The starting design is a 120-residue nanobody that sits against a largely helical surface of its target, a bacterial LexA repressor DNA-binding domain-containing protein. All structures and binding effects here are model predictions, and experiments might show otherwise.

Target sequence: MDPLTEKQAACLQAIKTFHRIHGYAPSQSDLMRALGRNHKRSIQQTLAILKRKGAVDWAPGVARSIRAID

Starting binder sequence: DVQLVESGGGLVQPGGSLRLSCAASGDSISTYVMGWYRQAPGKQRELVATIYSGGGTFYADSVKGRFTISRDNAKNTVYLQMNSLRPEDTAVYYCNAHKILYDSSYEDYWGQGTLVTVSS

Co-folded model of the target and the binder:
């Protein structure tokens, strides 16, 4: 897997942490709140990069389907 | 390692308020997800509130609107303001520092707990 930037790594950590603490997948709004981001586009861009790098996946159009890839 | 010490617990009447503090030492909490958990006698420990490193907060439904978690990274301290306390809030309250590392290992540190008793 290509190296992650600090921003990308923080997002991946937030996805994993949310799952562990709460027991379900975070929504994009949950990630915005957890990371202190004001715009969904920032999260969406980061998620797209993480998917391209093989770090996460999701089912298009399905809420709360984001998961970290081991 | 992070050492966590809770304080501020005590006896309070229903409807009262308390503010819990969690002082951290050994490392900065700025990159940790901080949380408050509670355990009542005979029950499992439950999540009360979390505050993420980016400032986002999440609460158990049973405490929403009554409790507020906050952090002060400069003081390396986390707080739980508890208002409108009820007898069912009686428990030992624990502070937690949690971080998942990129290799999927994790750090998890707990304080010793502080007792909150809500009784008339």

Numbering is sequential along each chain, not by an antibody scheme. In the binder's CDR2, Tyr52 and Phe58 cover a target patch that includes Phe18, His22 and Ala34. Val33 of CDR1 rests on target Thr17 and Ile21, while CDR3 reaches target Lys16 and Arg20. Mutations are always made in the running best, initially this design.

## Variant 1: G54W, F58Y, Y102V

With G54W, F58Y and Y102V, predicted binding worsens sharply. Originally, binder Gly54 grazes target Leu35 and its neighbours, binder Phe58 nestles against target Phe18, and binder Tyr102 meets target Ala9. The variant has no reliable pose, and no single mutation can be blamed.

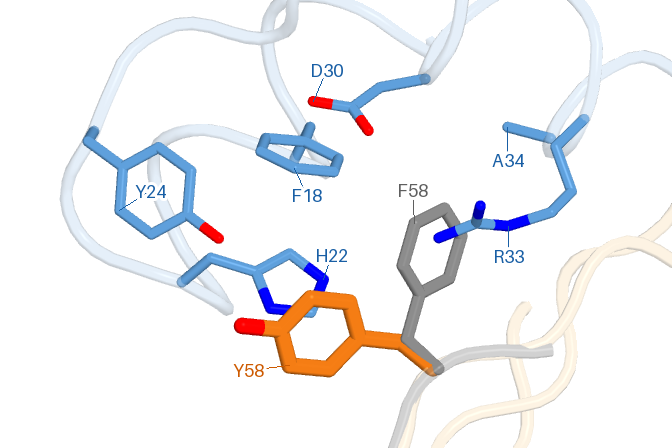
F58Y overlaid on the earlier pose near target Phe18, His22 and Asp30, with the old side chain gray, the new orange and target residues blue. Dashes in these pictures mark polar contacts in a single prediction; only those that persist from model to model count as bonds in the text.

## Variant 2: Y52F, T57K

The Y52F, T57K variant is compared with the running best, and its computed binding is worse. Binder Tyr52 loses the hydroxyl that bonds to target His22. Binder Thr57, which makes a backbone hydrogen bond with target Arg33, becomes a potentially repelling positive residue. An uncertain pose leaves both explanations open.

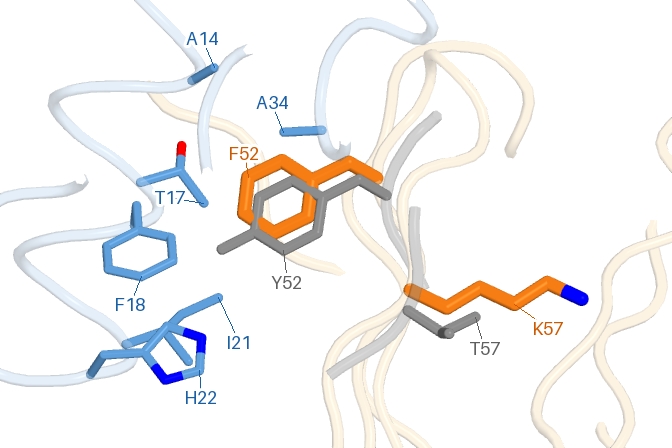
Y52F and T57K, with target Thr17, His22 and Ala34.

## Variant 3: G56F

The G56F mutant looks like a large step backward in predicted binding. Binder Gly56 hydrogen-bonds to target Arg33, backbone to backbone, and the mutant cannot be placed confidently. This close approach may depend on glycine's small size or conformational freedom.

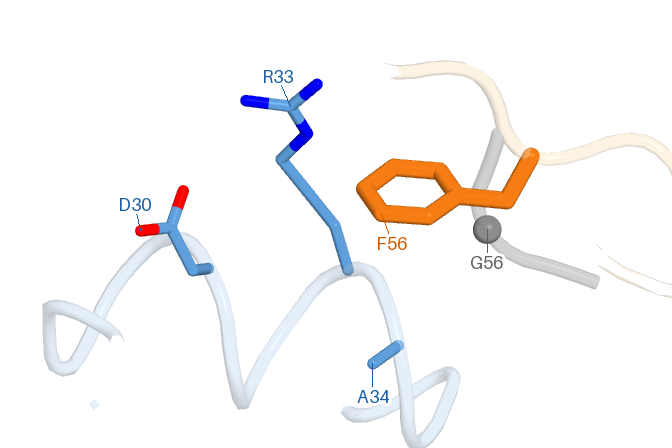
G56F beside target Asp30, Arg33 and Ala34.

## Variant 4: F58W

For F58W, modelled binding is weaker than that of the running best. Binder Phe58 contacts target Phe18, His22, Asp30, Arg33 and Ala34, whereas tryptophan retains only His22. Binder Val33 also leaves target Ile21. The larger ring apparently fits this site poorly.

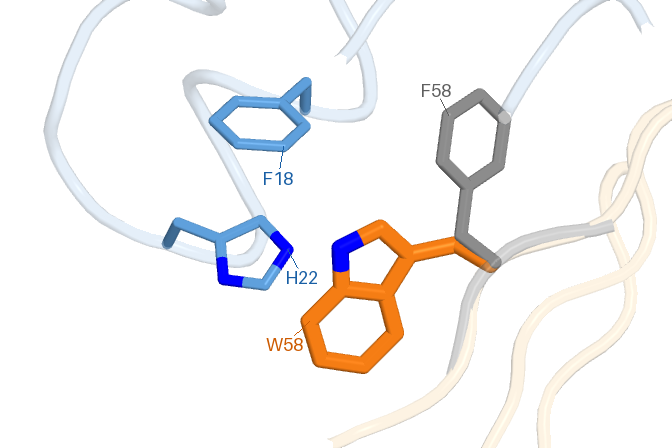
F58W near target Phe18 and His22, with the old binder overlaid on the new pose.

## Variant 5: Y102W

Per the model, Y102W probably leaves affinity about the same. Binder Tyr102 lies against target Ala9, while tryptophan merely brushes target Lys16, suggesting that the original contact contributes little. Tyrosine stays.

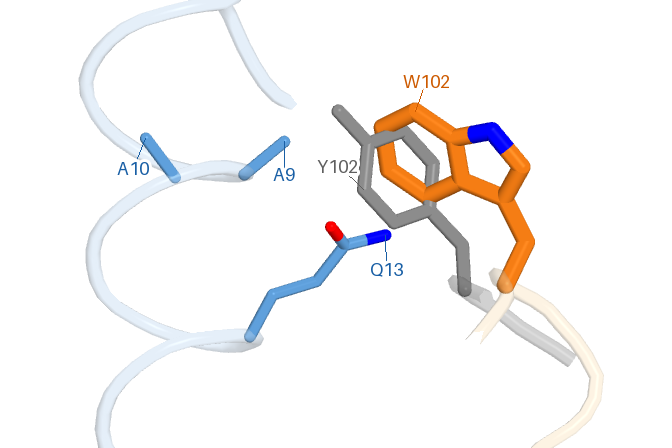
Y102W near target Ala9, Ala10 and Gln13.

## Variant 6: Y52T, F58R

Were the binder to take on Y52T and F58R, the expected result would be a large loss of binding. Both rings covering target Ala34 disappear, and no dependable pose emerges. A short threonine and a charged arginine probably cannot reproduce their packing.

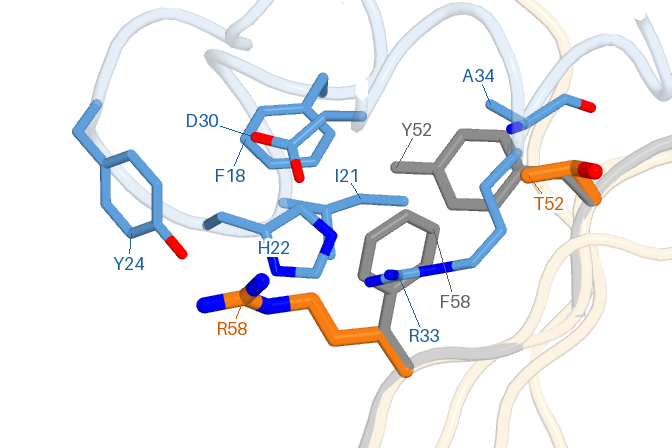
F58R and Y52T overlaid on the earlier pose, with target Phe18, His22 and Arg33.

## Variant 7: Y52R, S104G, Y106W

Combining Y52R, S104G and Y106W makes predicted binding much worse. The mutations remove the binder hydroxyls available to target His22, Lys16 and Arg20, respectively, and put a charge where a ring lay on target Thr17. Their individual effects and the new pose remain unresolved.

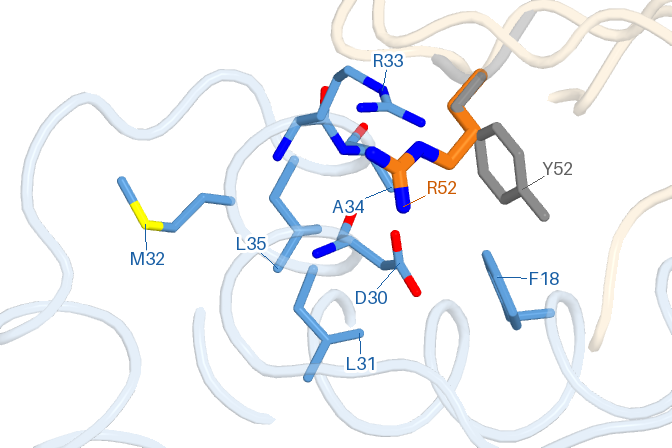
Y52R overlaid on the earlier pose, with target Phe18, Asp30 and Ala34.

## Variant 8: V33L, I100T

Against the running best, the V33L, I100T variant is predicted to bind worse. Binder Leu33 keeps target Ile21 but loses Thr17. Binder Thr100 retains the backbone bond to target Gln13 and adds a hydrogen bond to Thr17, but gives up packing against Lys16 and Arg20. Binder His98 also leaves target Arg20. The new bond seemingly cannot repay the lost packing.

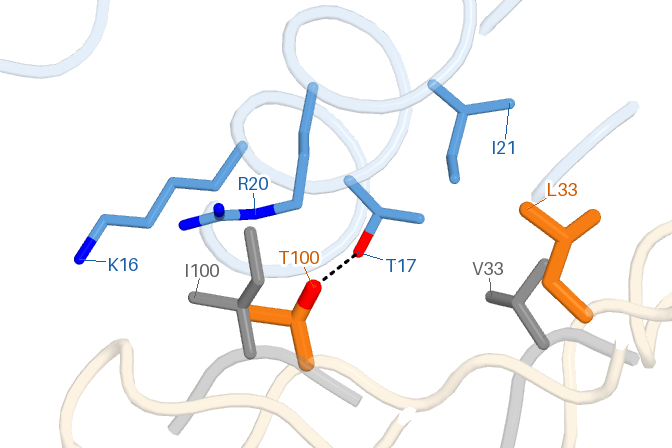
I100T and V33L with target Lys16, Thr17, Arg20 and Ile21.

## Variant 9: G54A

The G54A mutant looks like an improvement in computed binding. Glycine only skims target Ala34, Leu35 and Gly36, whereas alanine settles against Leu35. Its methyl group plausibly fills a small hydrophobic gap. G54A is carried forward.

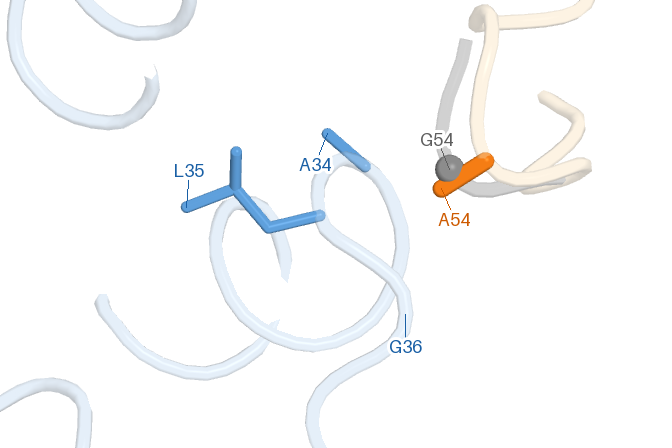
G54A beside target Ala34, Leu35 and Gly36.

## Variant 10: V33W, S104Y, Y106T

With V33W, S104Y and Y106T, modelled binding is far weaker than that of the running best. Binder Trp33 adds contacts with target Ala14, Phe18 and Ala34. Binder position 104 trades a hydrogen bond to target Asp70 for packing on Lys16, and binder Thr106 bonds to target Arg20 without packing against it.

The pose shifts, costing binder Phe58 its contacts with target Phe18 and Asp30, and binder Thr57 its bond to target Arg33. Gaining contacts locally can accompany a poorer overall fit.

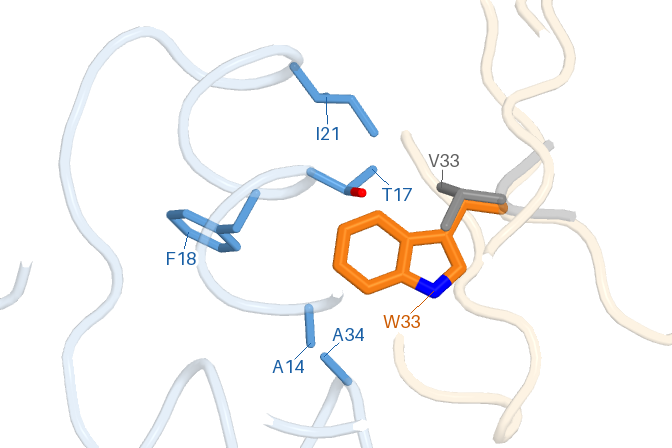
V33W among target Ala14, Thr17, Phe18, Ile21 and Ala34.

## Variant 11: Y52F, K99R

Per the model, Y52F with K99R probably lowers affinity. Binder Phe52 gains target Ala14 and Phe18 but cannot hydrogen-bond to His22. Binder position 99 makes no lasting contact before or after. Binder Ile100 loses its bond to target Gln13 and its packing on Arg20, so a loosened CDR3 may contribute.

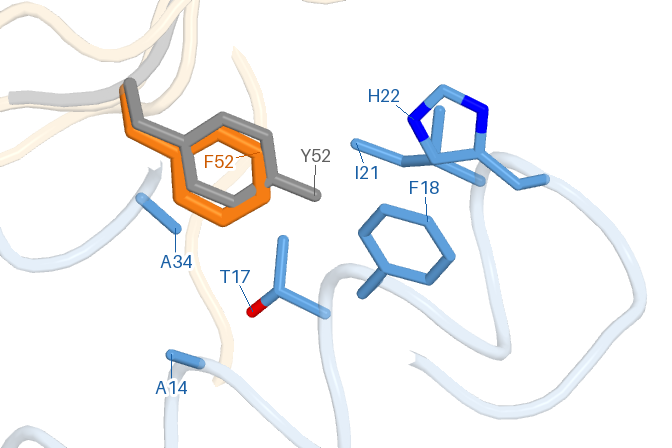
Y52F with target Ala14, Phe18 and His22.

## Variant 12: H98L, K99R

Were the binder to take on H98L and K99R, predicted binding would improve. Binder Leu98 lies against target Arg20 and Ile21, as histidine did, and binder Arg99 still has no steady partner. Binder Asp108 gains a salt bridge to target Arg20, while binder Tyr52 loses its bond to target His22. Leucine's nonpolar surface and the salt bridge may both help, but neither mutation is isolated. Both are carried forward.

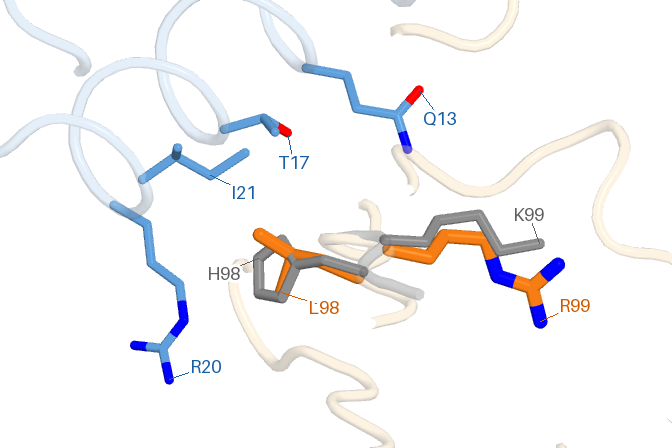
H98L and K99R with target Thr17, Arg20 and Ile21.

## Variant 13: L98T

With L98T, computed binding roughly holds. Binder Thr98 preserves the packing on target Arg20 and Ile21 and adds a hydrogen bond to Arg20. Binder Tyr52 regains target His22, but target Arg20 loses packing from binder Ile100 and a hydrogen bond from binder Tyr106. These exchanges appear to cancel, and leucine stays.

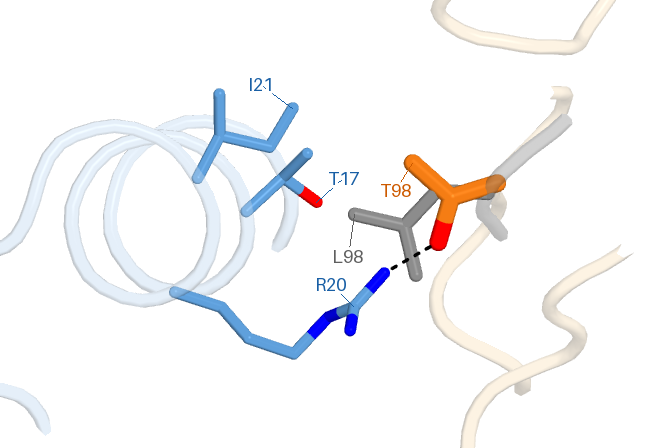
L98T beside target Thr17, Arg20 and Ile21.

## Variant 14: Y52F, Y102R, Y106E

The Y52F, Y102R, Y106E variant is judged worse than the running best in predicted binding. Binder Phe52 adds target Ala14, and binder Arg102 reaches target Pro3 and Leu4. Binder Glu106 replaces tyrosine's contacts with salt bridges to target Lys16 and Arg20. However, the pose moves: binder Val33 leaves target Thr17 and Ile21 for Gln13, and binder Phe58 loses target His22. The displacement may outweigh the charge pairing.

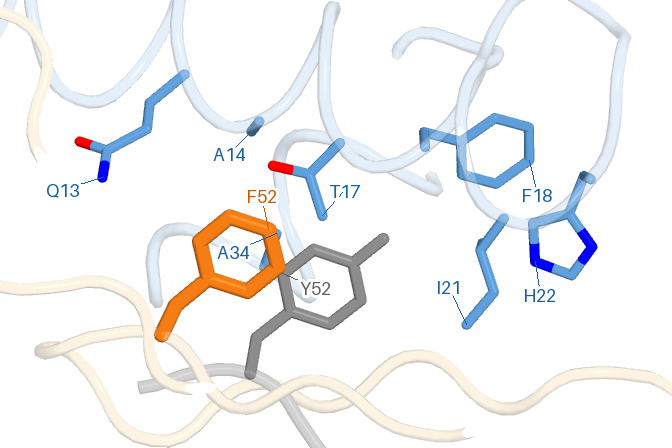
Y52F with target Ala14, Thr17 and Ala34.

## Variant 15: Y52S, Y106Q

The Y52S, Y106Q mutant looks like a major setback in modelled binding. It removes one ring from target Thr17 and Ala34 and another from target Arg20, and has no trustworthy pose. Every nonaromatic replacement at binder position 52 has fared very poorly, though always alongside other mutations.

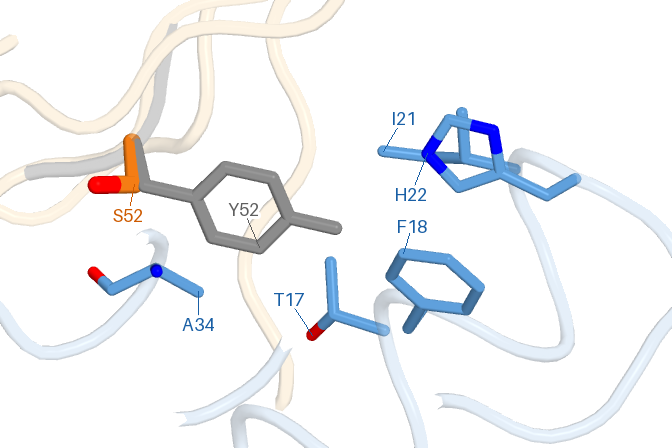
Y52S overlaid on the earlier pose, with target Thr17, Phe18 and Ala34.

## Variant 16: Y52F, Y106E, E107L

For Y52F, Y106E and E107L together, predicted binding is stronger than that of the running best. Binder Phe52 adds target Ala14 and Phe18 to Thr17 and Ala34. Binder Glu106 still packs against target Arg20, with a salt bridge replacing tyrosine's hydrogen bond. The gain comes despite binder Val33 losing target Ile21 and binder Phe58 losing target His22.

Compared with variant 14, this binder keeps Tyr102 and adds E107L. Position 107 has no steady target contact either way, so contacts do not explain its role. All three mutations are kept.

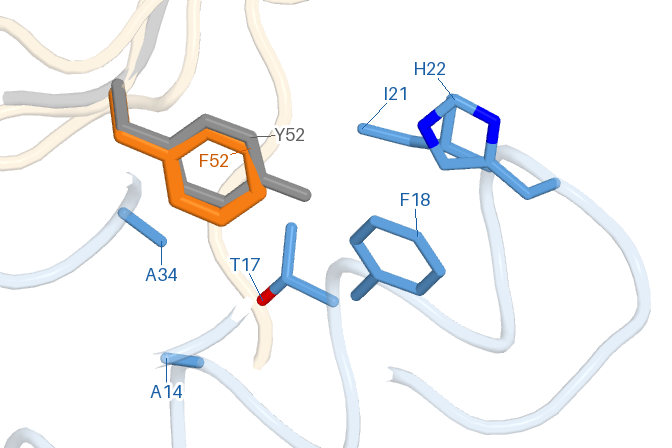
Y52F among target Ala14, Thr17, Phe18 and Ala34.

## The final design and its lessons

Variant 16 is the overall best, carrying Y52F, G54A, H98L, K99R, Y106E and E107L. It has a confidently modelled interface and is predicted to bind far better than the start.

Final binder sequence: DVQLVESGGGLVQPGGSLRLSCAASGDSISTYVMGWYRQAPGKQRELVATIFSAGGTFYADSVKGRFTISRDNAKNTVYLQMNSLRPEDTAVYYCNALRILYDSSELDYWGQGTLVTVSS

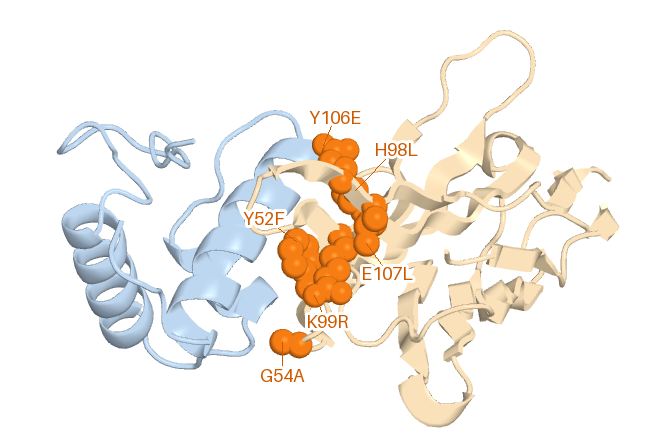
The final complex, with the target pale blue, the binder pale orange and side chains that differ from the start as orange spheres.

The predictions favor aromatic rings at binder positions 52 and 58, covering target Phe18 and Ala34. Phenylalanine suits 58, while the choice of tyrosine or phenylalanine at 52 depends on the accompanying mutations. They also favor alanine at binder 54 against target Leu35, and glycine at binder 56 beside target Arg33.

In CDR3, the favored arrangement surrounds target Arg20, with packing from binder Ile100 and leucine or threonine at 98, and salt bridges from binder Glu106 and Asp108. The predictions argue against added bulk at binder 56 and 58 and, less certainly because the mutations came in groups, against enlarging binder Val33, putting tryptophan at 54 or removing the ring at 52. New contacts that come with a shifted pose are also disfavored.